# Mutational analysis of a nanobody designed against an Arthrobacter DUF6318 protein

The target was a DUF6318 domain-containing protein from Arthrobacter, possibly a single domain of it.

Target sequence: MQSKEGLEAFARYWYDLINYGFETGDVDPIKAISGPECVVCDNFYRMVASGYKDEDWISGGALVVQGVSSEYVLTPEGRYQVLIQNAQEASEYYGPGVFYGTREGYPEPGVQIIEARYRADGWYAERVDTISG

Starting nanobody, numbered sequentially along the chain: EVQLVESGGGVVQPGGSLRLSCAASGSVSSNNIMAWYRQAPGKQRELVALIWPRGGTFSADSVKGRFTISRVNAKDTVYLQMNSLRPEDTALYYCYMYQREGDRAYSYWGQGTLVTVSS

Structure prediction before any mutation:
């Protein structure tokens, strides 16, 4: 929906697709709604590719959305901004009969900003930045 | 480049109040996001409250109903009104600004102002 509520719902859905990637190794859904200016995405794509190489997999790593906020106002670049407060669980890396180790998440919440555009096929995350804490 | 200068920290008894101020100077745009973060000894820095350019706010659950963020854009200044203070609010409080400058996004931090809540 092209609205404040729709934008904020999209932001939560965006993180659902991130979690889907950690759970399954499939990043095509998140790539379909995310642009090349998403540095957070590039790091995520590499992490999942490494963790799911061959018959390896990742356990954990879930992003937990704790808050979403937007003003629903266009920036000069023609985008809408939405802030997300989230935390990330630790992840464990496995292969058949082997445990490679643990990657620390961020249990203390951080803040990210999505700059999104409404396209004919729905919302699209053109840029995602971490707002440092 | 933006500089942020915090003030208003101090020592206060539990249940007391303080008002923090943060003045921004330099290349401040009209569409910046300002916030207060805090860091207690031995803990990670955490968001306390955030304010959008047009006055919308977003606060941590731990401070809702007690802390209020506000801004005066003509002065490029953000405030944090802290009421019903508790010992666990003791921390170094940092002013923060996020703004776009062309194609890039920048984060600016103040030096921090200390708030101590002790009986």

All structures and changes in binding were computed, and none came from experiment.

1. The first mutant combined p.Ile33Phe, p.Leu50Ser, p.Phe58Tyr and p.Gly102Asn. In the starting baseline, Ile33 (CDR1) and Leu50 (CDR2) rested against target Leu83, Phe58 (CDR2) covered target Gly67, Ser69 and Gln85, and Gly102 (CDR3) grazed target Glu77. The mutant scored far below the baseline and could not be placed reliably. A small, polar serine may have left Leu83 without a hydrophobic partner, although any of the mutations could have contributed.

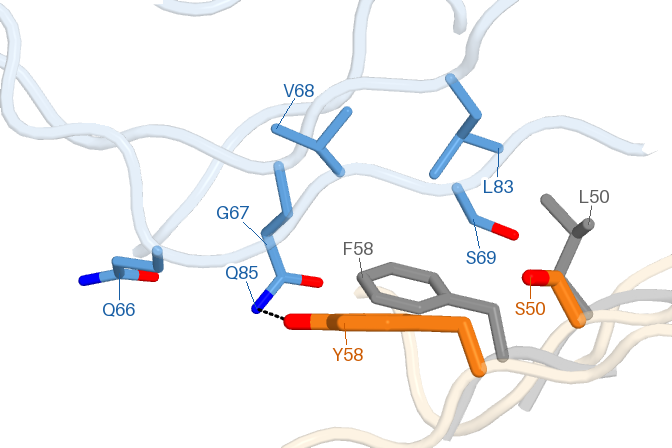
Close-up of p.Phe58Tyr and p.Leu50Ser near target Gly67, Ser69, Leu83 and Gln85, with old side chains gray, new ones orange and target residues blue. In every panel, a dashed line is a polar contact in that particular model; the text goes by what most predictions agree on, which may be fewer bonds.

2. The mutations p.Asn31Trp (CDR1) and p.Ala105Asp (CDR3) replaced residues that only brushed the target, Asn31 at Pro76 and Ala105 at Arg127 and Asp129. Computed binding went down. Trp31 lay against target Gln81, and Asp105 formed a salt bridge with target Arg127 but also approached the negatively charged Asp129. Nanobody Tyr98 lost its hydrogen bond to that aspartate, and this loss, together with the repulsion, may have outweighed the new contacts.

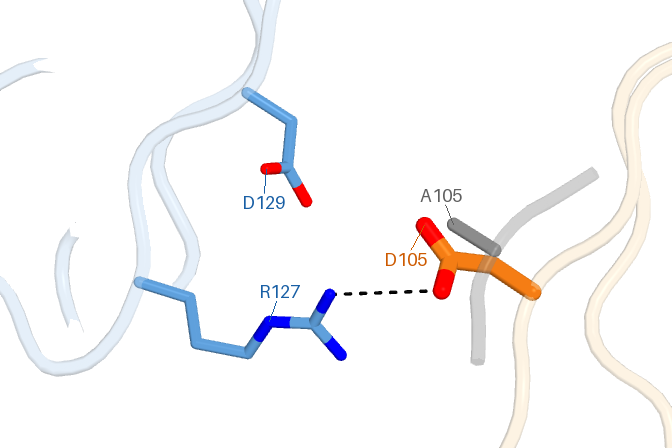
The p.Ala105Asp mutation beside target Arg127 and Asp129.

3. Next came p.Trp52Tyr and p.Arg54Tyr in CDR2, with p.Gly102Val and p.Ala105His at marginal CDR3 positions. Trp52 had hydrogen-bonded to target Ser69 and spanned Ser69 to Glu71 and Gln81 to Leu83. Arg54 had lain along target Glu71 and Val73, with a backbone hydrogen bond to Glu71. This mutant underperformed severely in silico, and without a dependable model of the complex the cause remained unclear.

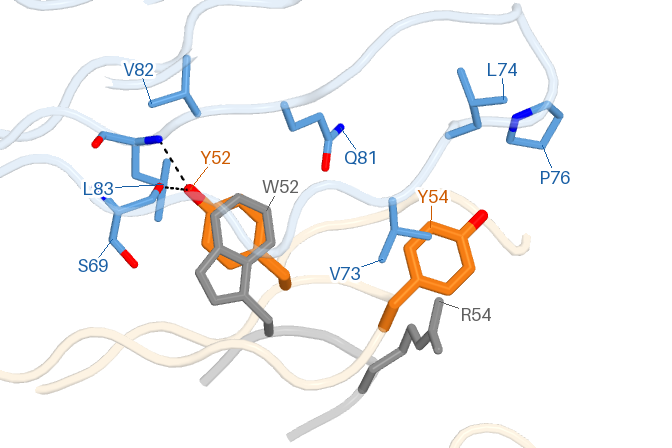
The p.Trp52Tyr and p.Arg54Tyr mutations with target Ser69, Val73, Gln81 and Leu83.

4. This mutant carried p.Arg54Leu, p.Gly55Ala, p.Arg100Asn and p.Gly102Asp. Arg54 had contacted target Glu71 and Val73, whereas both glycines were peripheral. Arg100, in CDR3, had formed a salt bridge with target Glu115 while close to the positive Arg79 and Arg127. The mutant scored below the baseline. Leu54 preserved the old contacts, Ala55 remained marginal, and Asp102 found no lasting partner. Asn100 touched target Glu77 and hydrogen-bonded to Glu115 and Arg127. Nanobody Tyr98 gained a hydrogen bond to Glu115 and Asp103 a salt bridge to Arg79, while Phe58 left target Gly67. These largely favorable-looking changes did not explain the decline.

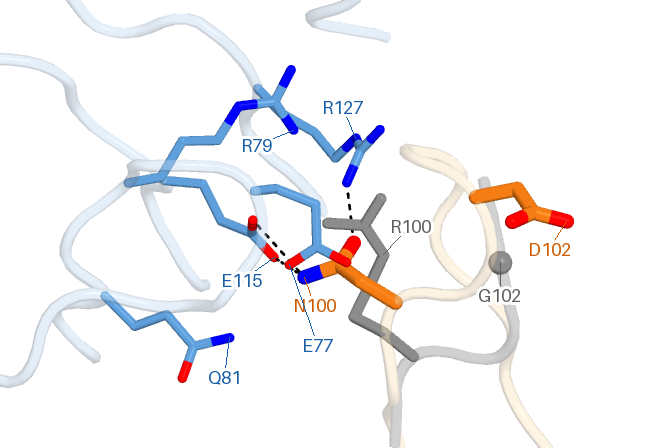
The p.Arg100Asn and p.Gly102Asp mutations among target Glu77, Arg79, Glu115 and Arg127.

5. The mutations p.Leu50Lys, p.Trp52Asn and p.Phe58Asp altered the CDR2 residues covering the target around Ser69 and Leu83. With them came p.Tyr98Val, at a CDR3 residue that had contacted target Ile113 and Ile131 and hydrogen-bonded to Asp129. Computed binding went down sharply, and no credible binding mode emerged. Polar and charged groups are costly to bury, so they were probably poor substitutes for the hydrophobic cover on this surface.

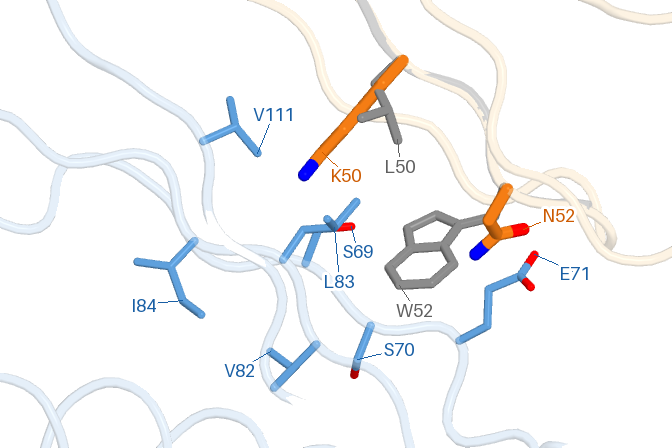
The p.Trp52Asn and p.Leu50Lys mutations laid onto the baseline pose, near target Ser69, Glu71, Leu83 and Val111.

6. The pair p.Trp52Leu and p.Phe58Met replaced two aromatic residues that had both contacted target Ser69, with Trp52 also reaching Leu83 and Phe58 reaching Gln85. The mutant scored far below the baseline, its position on the target uncertain. Both replacements were hydrophobic, which suggested that at least one site needed more, perhaps a flat ring or the hydrogen bond to Ser69.

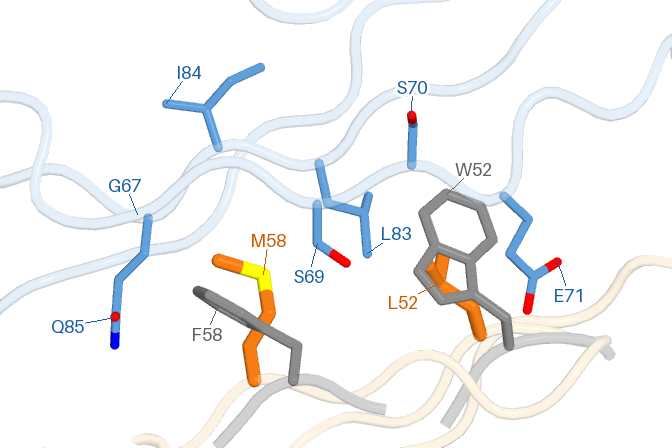
The p.Trp52Leu and p.Phe58Met mutations with target Gly67, Ser69, Leu83 and Gln85.

7. Here p.Trp52Leu was combined with p.Arg54Lys, p.Phe58His and p.Gly102His. The original CDR2 residues had followed the target from Gly67 to Val73, while Gly102 lay at the margin near target Glu77. In silico, the mutant underperformed by a wide margin and gave no trustworthy complex. Keeping a positive charge at position 54 and a ring at 58 was insufficient, consistent with a need for an aromatic residue at 52, though not proof of it.

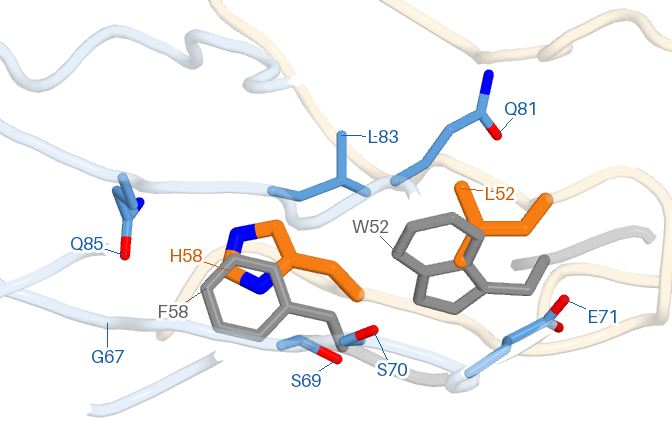
The p.Trp52Leu and p.Phe58His mutations near target Ser69, Glu71, Leu83 and Gln85.

8. The mutation p.Gly56Asp changed a CDR2 residue with a backbone hydrogen bond to target Glu71, and p.Arg104Lys changed a CDR3 residue that skimmed target Arg127. Computed binding went up, and both mutations entered the baseline. Asp56 kept the hydrogen bond and settled against Glu71 despite their shared negative charge. Lys104 made no persistent contact, and nanobody Phe58 now reached target Leu83. Closer CDR2 packing or a more distant positive charge near Arg127 might have helped, but neither mutation was tested alone.

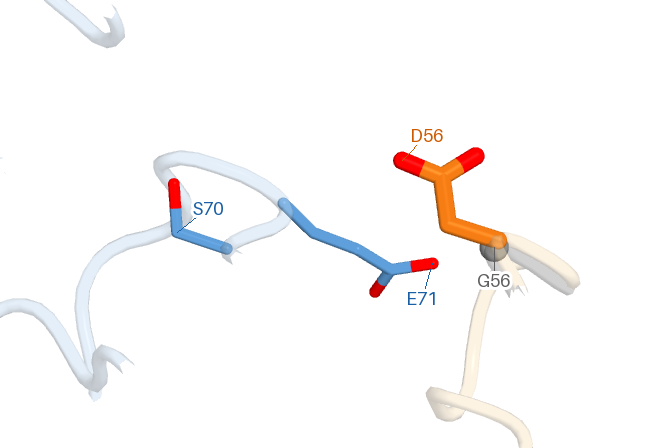
The p.Gly56Asp mutation beside target Ser70 and Glu71.

9. The next mutant comprised p.Leu50Gly, p.Pro53Gln, p.Tyr98Val and p.Arg100Trp. Leu50 had met target Leu83, and Pro53 had grazed target Glu71. Tyr98 had contacted target Ile113, Asp129 and Ile131, and Arg100 had paired with target Glu115. The result scored far below the baseline, with no reliable placement. Glycine and valine plausibly left gaps over separate hydrophobic patches, and losing the proline may have loosened CDR2.

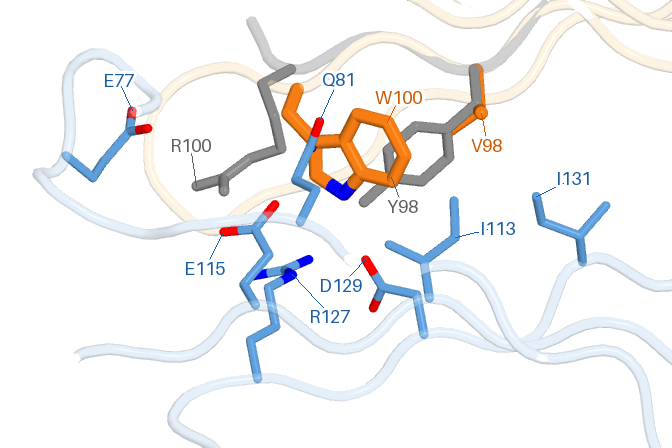
The p.Arg100Trp and p.Tyr98Val mutations laid onto the baseline pose, with target Ile113, Glu115, Arg127, Asp129 and Ile131.

10. In CDR3, p.Arg100Gly removed the side chain that paired with target Glu115 near Arg79 and Arg127, and p.Ser107His replaced a residue with no regular target partner. Computed binding was essentially unchanged, and the baseline was retained. Gly100 made only glancing contact, while His107 hydrogen-bonded to target Asp129. Nanobody Asn31 gained contacts with target Thr75, Pro76 and Gln81, but nanobody Leu47 left Val111 and Phe58 left Gly67. The salt bridge thus appeared dispensable, perhaps because nearby repulsion had offset it or the new contacts compensated.

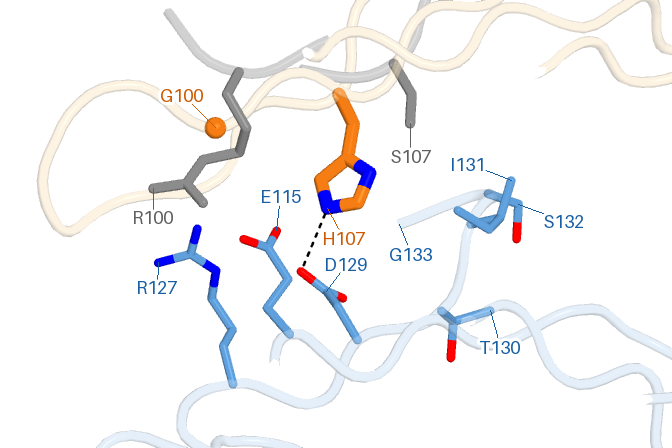
The p.Arg100Gly and p.Ser107His mutations with target Glu115, Arg127, Asp129 and Gly133.

11. The mutation p.Ser107His, at that same unengaged position, was paired with p.Trp52Tyr, at the residue spanning target Ser69 to Glu71 and Gln81 to Leu83. This mutant underperformed heavily in silico. Tyr52 hydrogen-bonded to the Ser69 backbone and retained Glu71 and Leu83, but no longer reached Ser70, Gln81 or Val82. His107 merely brushed target Thr130. Nanobody Ile33 gained contact with Leu83, whereas Phe58 lost Gly67 and Ser69, and Leu47 lost Val111. In this background, the smaller ring apparently gave up surface with little compensation.

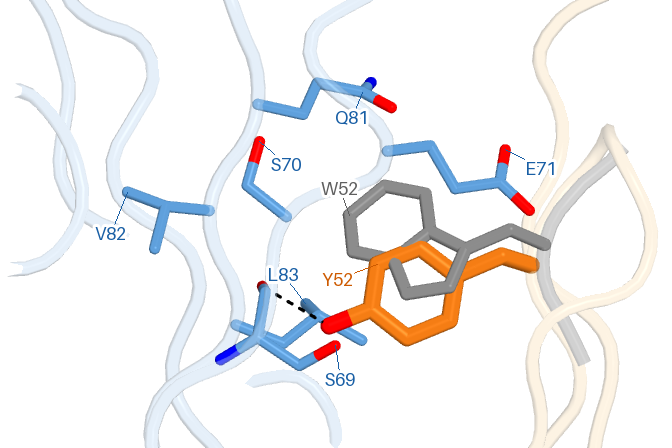
The p.Trp52Tyr mutation against target Ser69 to Glu71 and Gln81 to Leu83.

12. Another mutant joined p.Trp52Phe to p.Arg100Phe, p.Lys104Thr and p.Ala105Leu. Trp52 had hydrogen-bonded to target Ser69 and Arg100 had paired with target Glu115, while Lys104 and Ala105 had made little or no contact. Computed binding went down steeply, leaving no convincing complex. Phenylalanine could not supply the side-chain hydrogen bond, and the new hydrophobic CDR3 residues may have suited the charged surface around Arg127 poorly.

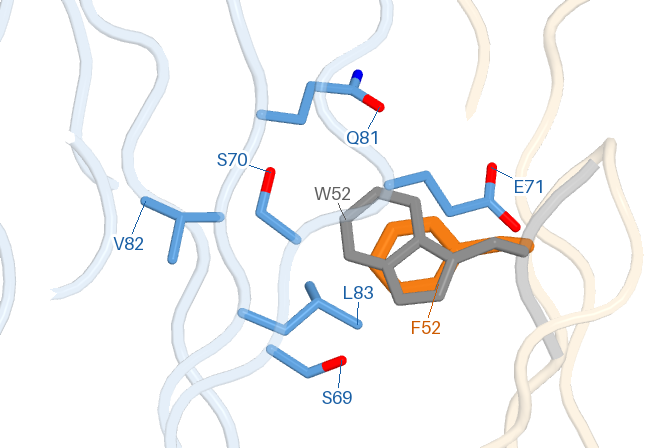
The p.Trp52Phe mutation near target Ser69, Glu71, Gln81 and Leu83.

13. The mutations p.Leu50Ile, p.Gly55Glu, p.Phe58Gln and p.Tyr96Leu were made together. Leu50 and Phe58 had shared target Leu83, Gly55 had formed a backbone hydrogen bond to target Glu71, and Tyr96 (CDR3) had leaned on target Ile131. The mutant scored far below the baseline and could not be positioned with confidence. The loss of two aromatic rings and another negative charge near Glu71 were both possible causes.

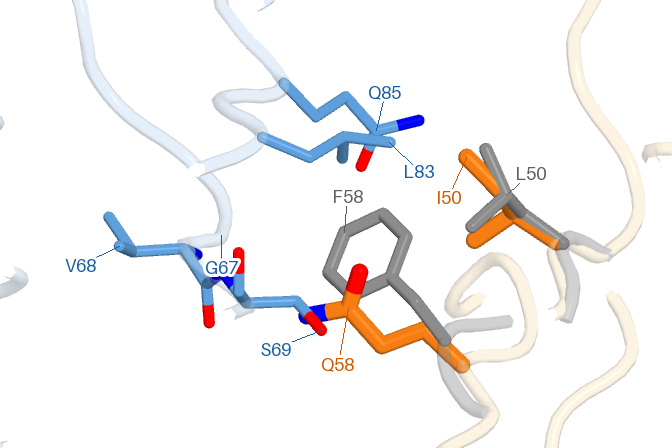
The p.Phe58Gln and p.Leu50Ile mutations laid onto the baseline pose, near target Gly67, Ser69, Leu83 and Gln85.

14. This mutant brought together p.Trp52Tyr, p.Arg100Gly, p.Gly102Asp and p.Ser107His. Trp52 had covered the target around Ser69 and Leu83, Arg100 had sat among target Arg79, Glu115 and Arg127, and Gly102 and Ser107 had been largely unengaged. It outperformed the baseline in silico and replaced it, carrying all four mutations forward. Tyr52 hydrogen-bonded to both the backbone and side chain of Ser69. Gly100 hardly met the target, but Asp102 made backbone hydrogen bonds with Arg79 and Arg127. His107 hydrogen-bonded to target Asp129 and the Gly133 backbone. Nanobody Asn31 engaged target Thr75, Glu77 and Gln81, although the contacts with Val111 and Gly67 were lost. Removing Arg100 may have let the now more acidic CDR3 approach the target arginines. Each mutation had appeared earlier without an improvement, so the benefit seemed to depend on their combination.

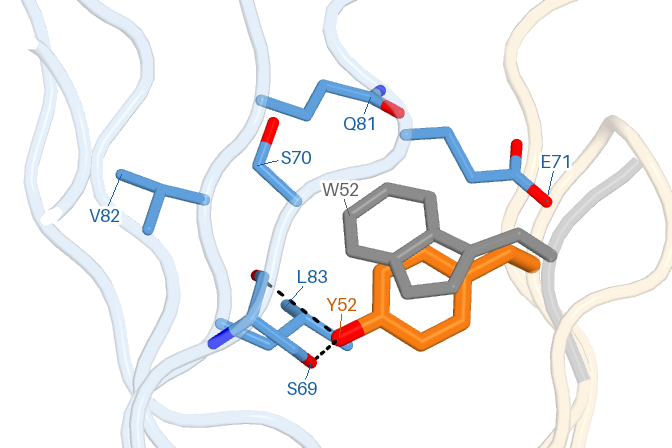
The p.Trp52Tyr mutation with target Ser69, Ser70, Glu71, Gln81, Val82 and Leu83.

15. The pair p.Tyr52Asp and p.Glu101Asn altered the tyrosine bonded to target Ser69 and a CDR3 residue making backbone hydrogen bonds with target Arg79 and Arg127. Computed binding went down greatly, and no dependable arrangement was found. Aspartate probably fitted badly between target Leu83 and the acidic Glu71, while asparagine removed a negative charge near the arginines.

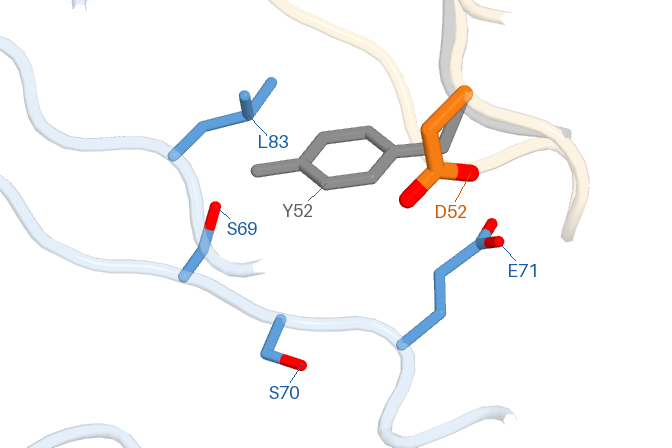
The p.Tyr52Asp mutation laid onto the baseline pose, beside target Ser69, Glu71 and Leu83.

16. The mutations p.Tyr52Phe, p.Arg54Gly, p.Glu101Pro and p.Hisheld107Asn were combined. Tyr52 had bonded to target Ser69, Arg54 to Glu71, Glu101 to Arg79 and Arg127, and His107 to Asp129 and Gly133. The mutant scored far below the baseline. Phe52 kept the ring contacts but lost the hydrogen bonds, and Gly54 kept only its backbone bond. Pro101 touched target Glu77 instead of the arginines, and Asn107 only grazed Asp129. Nanobody Tyr96 also lost target Ser132 and Tyr98 lost Asp129. New contacts from nanobody Asn31 to Pro76 and Tyr106 to Arg127 apparently could not offset so much lost hydrogen bonding.

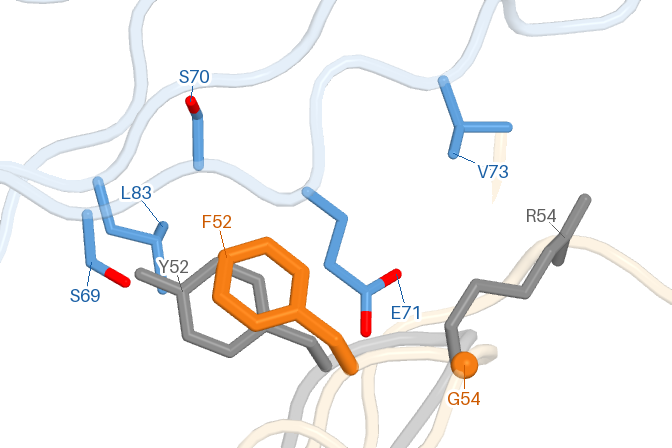
The p.Tyr52Phe and p.Arg54Gly mutations with target Ser69, Glu71, Val73 and Leu83.

17. Here p.Tyr96Ile and p.Tyr98Thr were accompanied by p.Pro53Ala and p.Lys104Arg, both at marginal positions. Tyr96 had contacted target Ile131 and hydrogen-bonded to the Ser132 backbone. Tyr98 had covered target Ile113, Asp129 and Ile131 and hydrogen-bonded to Glu115. The mutant underperformed drastically in silico, with no reliable binding mode. Short, branched side chains probably could neither cover the isoleucines nor reach the polar partners beyond them.

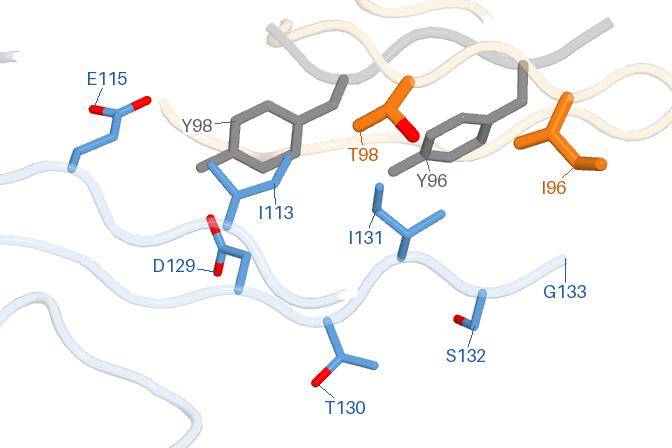
The p.Tyr98Thr and p.Tyr96Ile mutations near target Ile113, Glu115, Ile131 and Ser132.

18. This mutant contained p.Ser30Phe, p.Asn31Leu, p.Arg54Gly and p.Asp103Thr. Asn31 had touched target Thr75 and hydrogen-bonded to Glu77 and Gln81, Arg54 had lain along target Glu71 and Val73, and the other two residues were peripheral. Computed binding went down substantially. Leu31 kept only Thr75, Gly54 kept only its backbone bond to Glu71, Phe30 found no stable partner, and Thr103 stayed marginal. The lost CDR1 hydrogen bonds and the missing side chain at position 54 were the likeliest causes.

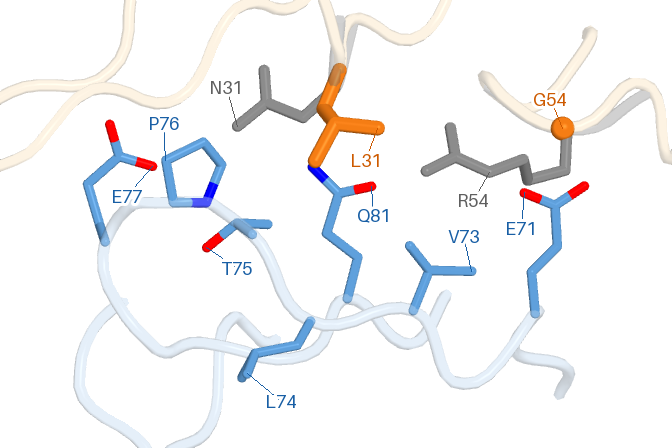
The p.Asn31Leu and p.Arg54Gly mutations with target Glu71, Val73, Thr75, Glu77 and Gln81.

The best design was mutant 14, which combined p.Gly56Asp and p.Arg104Lys with p.Trp52Tyr, p.Arg100Gly, p.Gly102Asp and p.Ser107His. It scored far above the starting nanobody, and its interface was predicted with confidence.

Final sequence: EVQLVESGGGVVQPGGSLRLSCAASGSVSSNNIMAWYRQAPGKQRELVALIYPRGDTFSADSVKGRFTISRVNAKDTVYLQMNSLRPEDTALYYCYMYQGEDDKAYHYWGQGTLVTVSS

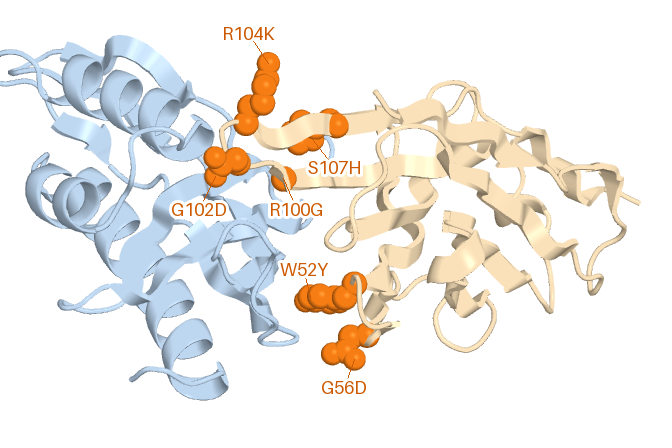
The whole final complex, with the target pale blue, the nanobody pale orange and side chains that differ from the start as orange spheres.

The predictions favored a binder that covered two hydrophobic patches and hydrogen-bonded around their edges, although no mutation was tested singly. Around target Leu83, Ser69 and Gln85, they favored hydrophobic Ile33 and Leu50, aromatic Phe58, and a hydrogen-bonding ring at position 52, either tryptophan or, with the remodelled CDR3, tyrosine. Over target Ile113 and Ile131, they favored Tyr96 and Tyr98, which also bonded to Ser132 and Glu115. At the edges, the preferred nanobody had Asn31 by target Glu77 and Gln81, Arg54 and the CDR2 backbone along Glu71, and His107 by Asp129 and Gly133. Facing target Arg79 and Arg127, it had glycine at position 100 followed by acidic Glu101 and Asp102. The predictions argued against shrinking or charging the residues over either patch, removing the hydrogen-bonding groups at positions 31 and 52, and placing an acid at position 105 beside target Asp129.